# Reading the interface between a minibinder and EthR

The target was EthR, an HTH-type transcriptional regulator from Actinomycetes: MSVTISESQERARANRKDAGGTRREQLLRAAAECFDDLGYAATTVELIAARAQTSRPTFYAYFRSKDEILLALVDRVGTELESAQMLDGIDTEEPREVIAATMRAYADAVFANGGLVALFDAMAPVRDDVAEIWGRTTRRTHRRYTAYLEALAPETVDLCLEPAALVTILNDTIHHGAKRVARDSPAARERFVADQIRVAERLIGF

The starting design was an 82-residue minibinder: MKELIKRLAKAKSSEEMQKIILEYLKEQGIEKKTPLSAIFEVLMMVLDYMEDNGDDSEEYLKVVKRIKELHKEVFREKLKKR

In silico complex, binder last:
């Protein structure tokens, strides 16, 4: 009798923990969709909870406010963009192929986030909390690309500008161009990525 | 990270630097498939550390320069195999 009751209680706790982890992710996705569809200002906790098929009290169990879930998304998207430059899963050490693979991975990360990258770009100039997190991503991606070019044997490239200045141009164009074509057909997105890689190859002087 | 930078600053050879880099990544639970990716990973970690701490001391900049040179040397050796 008492053993049966204890087992039921233990299963309920396990289900809540599993649902809690899955629930937090459902809320993050719902918030991302709401922010993408409605923008930050028009999105409410009620709308996020409804999109996640849950309630306001459940939302508050995981996030204290709309601002807290916003900053969690800013951090997650920034981390995804930074991860595109980690070389994980890249089989080649040929610099031309490394550059092409990392540029493609970066553009794909922008595509995967819909309108969120554009939203965070627009929010950073007017929100210090967003700027702090999002600015770190921008600086890290720029620094990593710059460091890679500086680490290449100088006889293997013919850089047309100082490495940091060249990377500013390349990062600006891939970032904003990927935002521009993110909702276009797969073919249009591929043409954009291929063109960006071709431009980068000419500017690096492989 | 401070200990890694200190060890790299004291390293006397490219081989010693590579050993230090691989040992550090193993301690961090990070696996890299190639020597060049391991060297670059540590380069990025050092640069992130410097930015997070606002530290551009000569010691750290010298270590960054040495890691970049190591990457060039290892890449050149790879080219000779082609």

The site had a loop-rich stretch from Met86 to Pro95, including acidic Asp88, Asp91, Glu93 and Glu94. It also had a helical stretch running from basic Arg139, Arg140, Arg143 and Arg144, past Ala147 and Tyr148, to a turn around Ala153. The binder met these with helices 3 and 4 and the loop before helix 3. Throughout, residues numbered up to 82 are the binder's, and higher numbers are the target's.

Nothing was assayed: all structures and effects on binding were model predictions. Each round tested one or more swaps on the working design, the best so far.

## Helix 2 and the arginine patch

In round 1, there was reason to expect that Q28E left binding about the same. Neither Gln28 nor Glu28, in helix 2, made steady contact with the target. Elsewhere Glu51 stopped packing against Arg143, at no evident cost. Gln28 stayed.

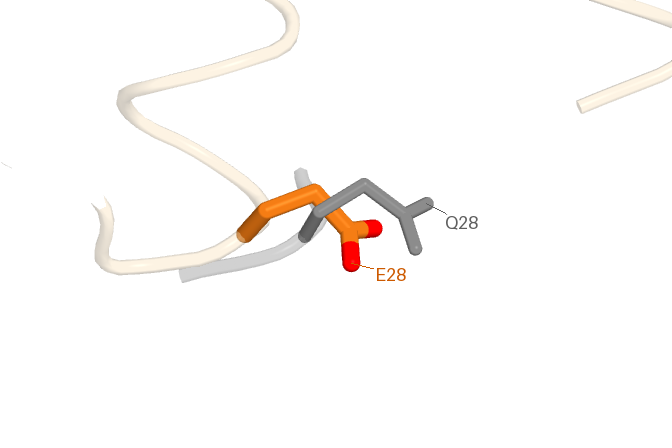
Q28E, with no target residue near enough to draw; close-ups show old side chains in gray, new ones in orange and target residues in blue. Throughout, dashed lines are the polar contacts of just the one model drawn; the text follows the consensus of the predictions, so the two can differ.

In round 2, E51D gave a stronger predicted binder. Glu51, in helix 3, had formed salt bridges with the target's Arg139 and Arg143. The shorter Asp51 bridged only to Arg139, while Arg143 lost Asp48 and paired with the binder's Asp56. Lys72 also slipped off Pro154. Shortening the acid may have allowed a better arrangement of charges across the patch. E51D joined the working design.

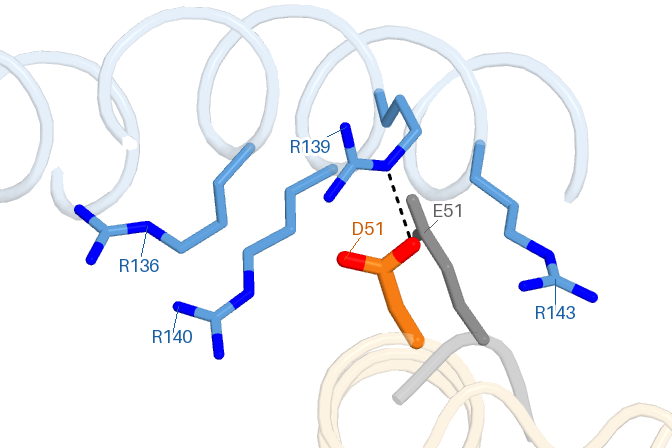
E51D with the target's Arg136, Arg139, Arg140 and Arg143.

## Helix 4, the binder's loop and the arginine patch

Predicted affinity after H71I, in round 3, stood far below that of the working design. His71, in helix 4, had packed against the target's Ala151 and hydrogen-bonded to its backbone. Isoleucine kept the packing, but its hydrocarbon side chain could not make the bond, which probably helped locate the helix. The Asp56–Arg143 bridge also vanished, as did the packing of Leu43 on Ala147 and Lys68 on Glu150. His71 was retained.

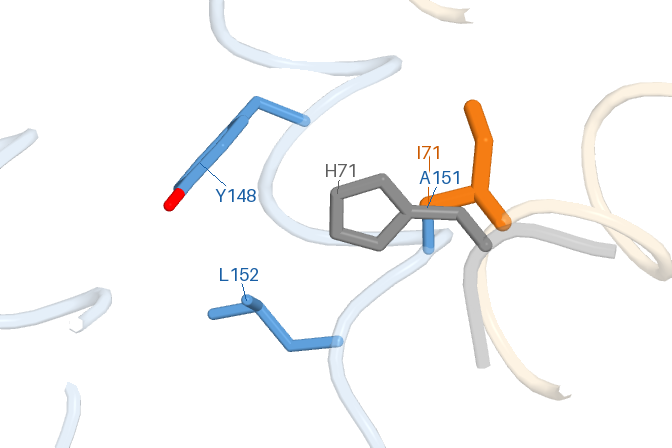
H71I with the target's Tyr148, Ala151 and Leu152.

In round 4, T34S appeared roughly neutral in the model. Thr34, in the loop, had hydrogen-bonded to the target's Glu93 and packed against it. Ser34 still packed there and made a backbone hydrogen bond to Asp91 instead, so threonine's methyl group seemed dispensable. The swap was not adopted.

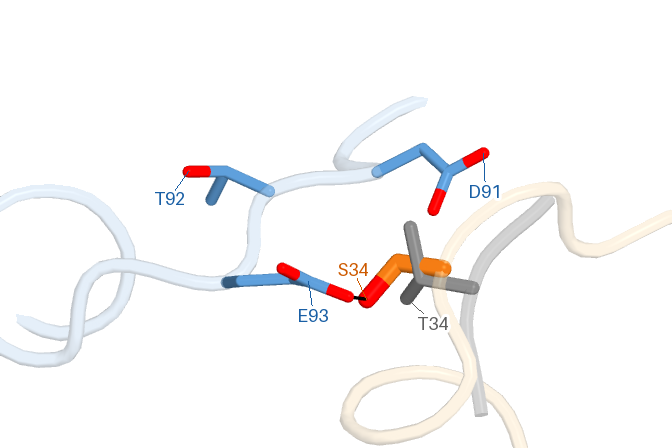
T34S with the target's Asp91, Thr92 and Glu93.

Carrying D52V in round 5, the binder was impaired in predicted binding. Asp52, in helix 3, had formed a salt bridge with the target's Arg140. Valine only grazed that arginine, and Asp48 stopped packing against it. Removing a charge partner from so basic a surface was the likely cost, and Asp52 stayed.

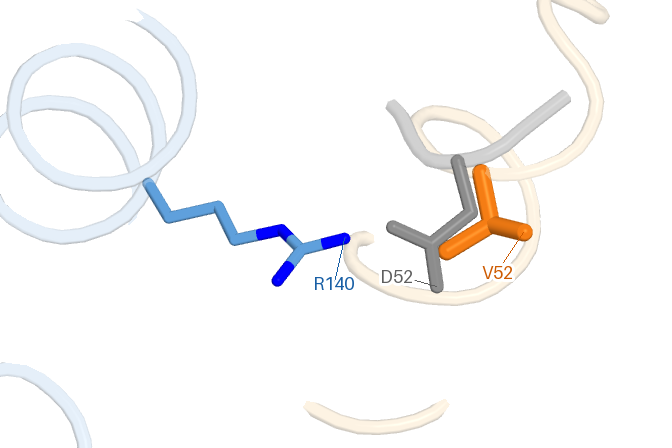
D52V with the target's Arg140.

In the T34V variant of round 6, modelled binding was far weaker, and the binder could not be placed with confidence. Valine resembles threonine in shape but lacks the hydroxyl that had bonded to Glu93. Since serine was tolerated, a small polar residue seemed important here, although no reliable new contacts were available to confirm this. Thr34 remained.

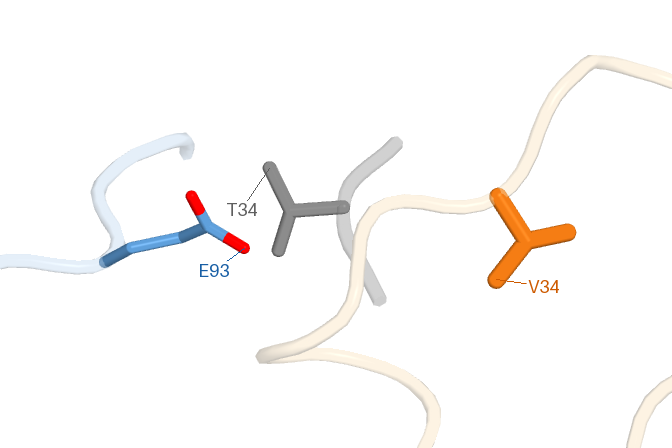
T34V, laid onto the earlier design's pose, with the target's Glu93.

## The nonpolar face and its flanks

In round 7, there was reason to expect that F40V made binding much stronger. Phe40, in helix 3, had packed against the target's Leu87 and Tyr148, and valine reached both with less bulk. In helix 4, Lys72 gained a hydrogen bond to the Glu150 backbone and packing against Ala153 and Pro154. The smaller residue may have let the whole binder settle more snugly. F40V was carried forward.

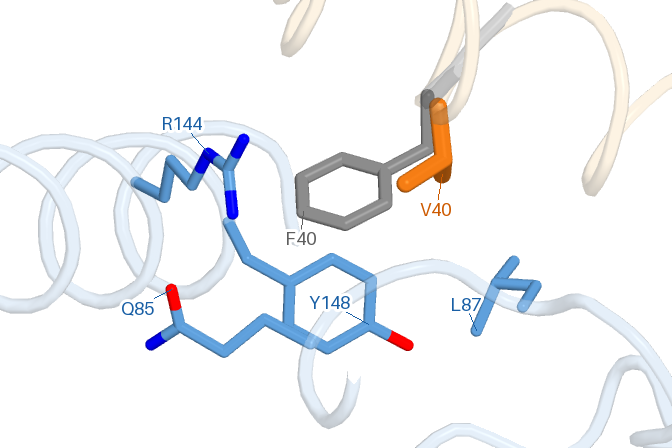
F40V with the target's Gln85, Leu87, Arg144 and Tyr148.

In round 8, E41D+R76H produced a weaker predicted binder. Asp41, like Glu41, sat near the like charge of the target's Asp88. Arg76, in helix 4, had packed on Ala153 and formed a salt bridge with Glu155, whereas histidine only hydrogen-bonded to Glu155. Lys72 also lost Pro154. The missing bridge was a plausible cause, but neither swap was tested alone. Both were dropped.

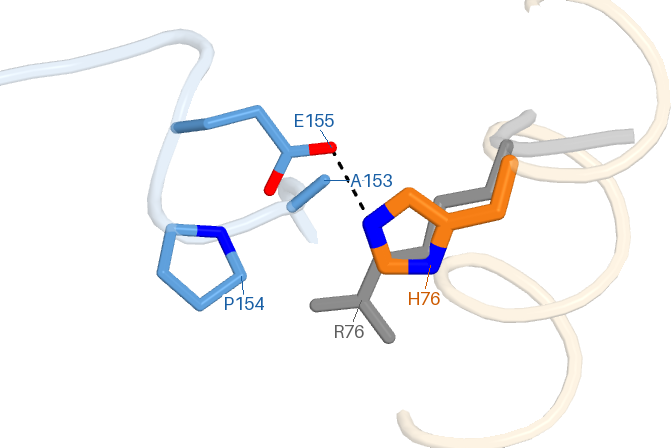
R76H with the target's Ala153, Pro154 and Glu155.

Computed affinity after L47A+K72R, in round 9, fell far below the working design's. Ala47 still touched the target's Arg143, though with less surface to offer than leucine. Arg72 kept the hydrogen bond to the Glu150 backbone and added another to that of Leu152, but lost packing against Ala151 and Pro154. Asp51 gained packing on Arg139, while the Asp56–Arg143 bridge broke. Either swap could have spoiled the fit, and neither was kept.

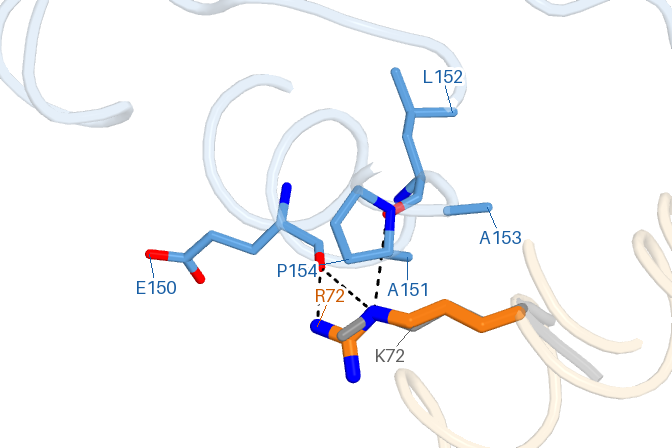
K72R with the target's Glu150, Ala151, Leu152, Ala153 and Pro154.

## Helix 3 against the target's loop

In round 10, L36F appeared to compromise predicted binding severely. Leucine and phenylalanine both packed against the target's Glu93, so the contacts did not explain the loss. A rigid ring may have fitted poorly at this end of helix 3. Leu36 stayed.

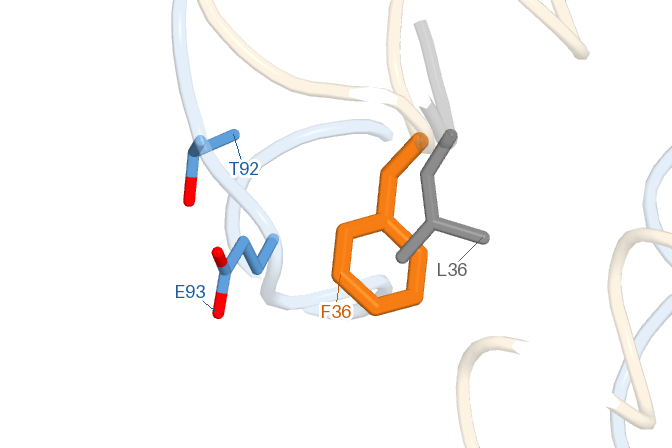
L36F with the target's Thr92 and Glu93.

Carrying S37G in round 11, the binder was essentially unchanged in modelled binding. Neither residue touched the target steadily, and Lys32 lost its salt bridge with Asp88 without apparent penalty. Ser37 was left in place.

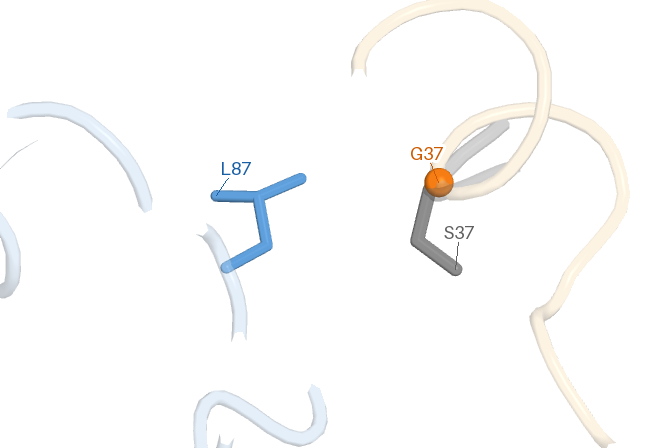
S37G with the target's Leu87.

In the S37P+M44F variant of round 12, the predicted association was stronger. Unlike serine, Pro37 packed against the target's Asp91 and Thr92; proline is often well accommodated near the start of a helix. Phe44 kept methionine's contacts with Met86 and Arg144 and also reached Leu87 and Tyr148. Lys32 exchanged its Asp88 bridge for hydrogen bonds to the backbone of Leu87 and Ile90, and the Lys33 backbone bonded to Asp91. Fuller packing probably helped, though the credit could not be divided. Both swaps entered the working design.

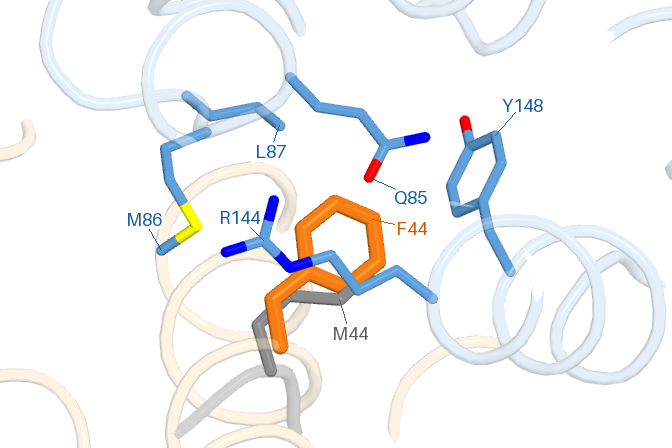
M44F with the target's Gln85, Met86, Leu87, Arg144 and Tyr148.

## The polar margins of helices 3 and 4

In round 13, E41K+M50I was expected to make binding neither stronger nor weaker. Glu41 had packed on the target's Met86 and Leu87 and hydrogen-bonded to the Leu87 backbone, despite lying near Asp88. Lys41 formed a salt bridge with Asp88 and bonded to the Met86 backbone, but gave up the packing, so gains and losses may have cancelled. Residue 50 only brushed Arg143 in either form, and Thr34 switched its hydrogen bond from Asp91 to Glu93. The pair was set aside.

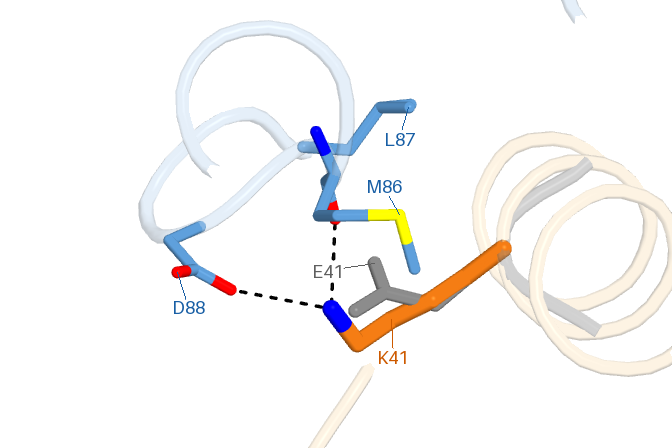
E41K with the target's Met86, Leu87 and Asp88.

In round 14, D51Q+R76G yielded a much weaker predicted binder. Asp51 had by then been bridging to the target's Arg139 and Arg140, whereas neutral glutamine merely packed against them. Gly76 lost arginine's contacts with Ala153 and Glu155, and glycine also tends to destabilize helices. Asp48 gained a bridge to Arg140, while Glu41 lost its packing. Losing charge pairs in separate regions probably hurt, in unknown proportions. Neither swap was kept.

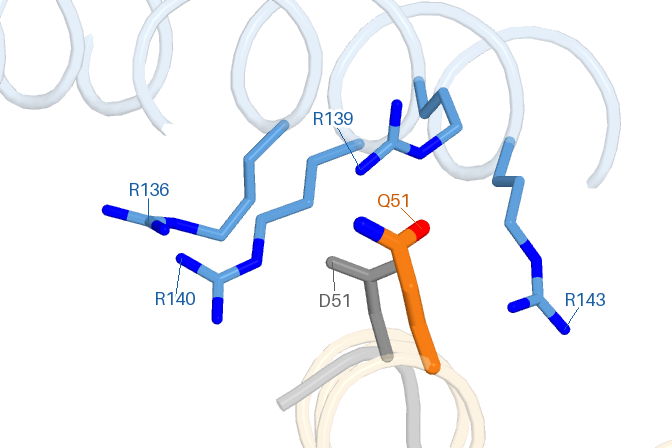
D51Q with the target's Arg136, Arg139, Arg140 and Arg143.

Predicted affinity after F75Q+L79A, in round 15, stood about level with the working design's. Phe75 had packed against the target's Pro95 and Thr156. Gln75 instead lay against Leu152 and Ala153 and hydrogen-bonded to the Ala153 backbone, perhaps an even trade. Ala79 lost leucine's marginal touch on Thr156, and Lys78 moved its bridge from Glu94 to Glu93. The working design was unchanged.

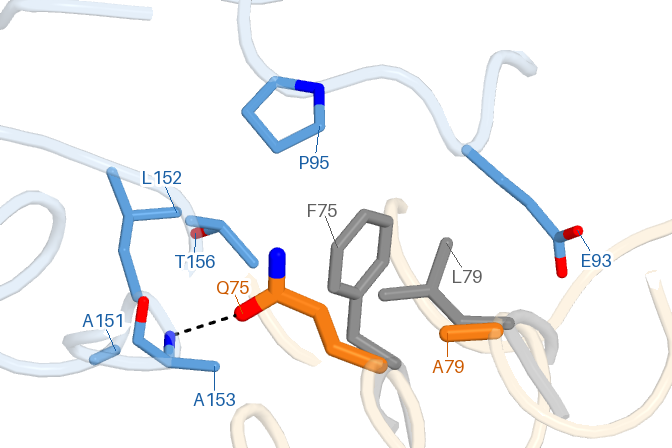
F75Q+L79A with the target's Glu93, Pro95, Ala151, Leu152, Ala153 and Thr156.

## What EthR asks of a binder

The best design came from round 12 and carried S37P+F40V+M44F+E51D: MKELIKRLAKAKSSEEMQKIILEYLKEQGIEKKTPLPAIVEVLFMVLDYMDDNGDDSEEYLKVVKRIKELHKEVFREKLKKR

It was predicted to bind far better than the starting design, with a confidently modelled interface.

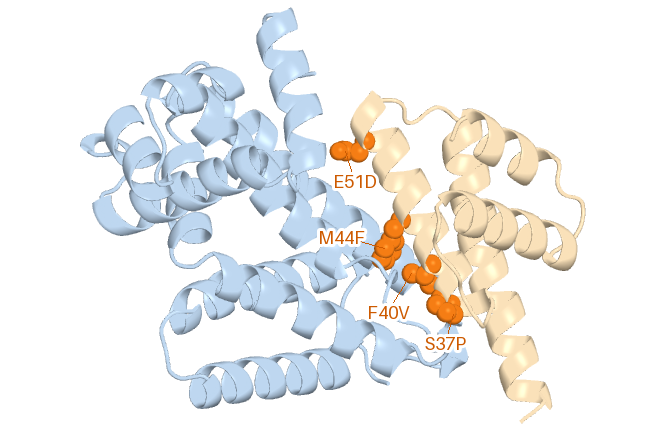
The final complex, with the target in pale blue, the binder in pale orange and side chains that differ from the start as orange spheres.

The predictions favored a carefully sized nonpolar face against the target's Met86, Leu87 and Tyr148: compact valine at binder position 40 and phenylalanine at 44, the latter tested only together with Pro37. Against the target's loop, they favored leucine at 36 and a small hydroxyl-bearing residue at 34. The arginine patch favored acids, particularly aspartate at 51 and 52, with Asp48 and Asp56 supplying further bridges. On helix 4, His71 and its hydrogen bond to the Ala151 backbone appeared especially valuable. Paired swaps gave less direct support for keeping Leu47, Lys72 and Arg76.

Positions 28, 50, 75 and 79 tolerated the changes tried, as did 41 when given lysine alongside M50I. The predictions argued against aromatic bulk at 36 or 40, against removing the charges that face the arginines, and against hydrocarbon side chains in place of the polar ones at 34 and 71.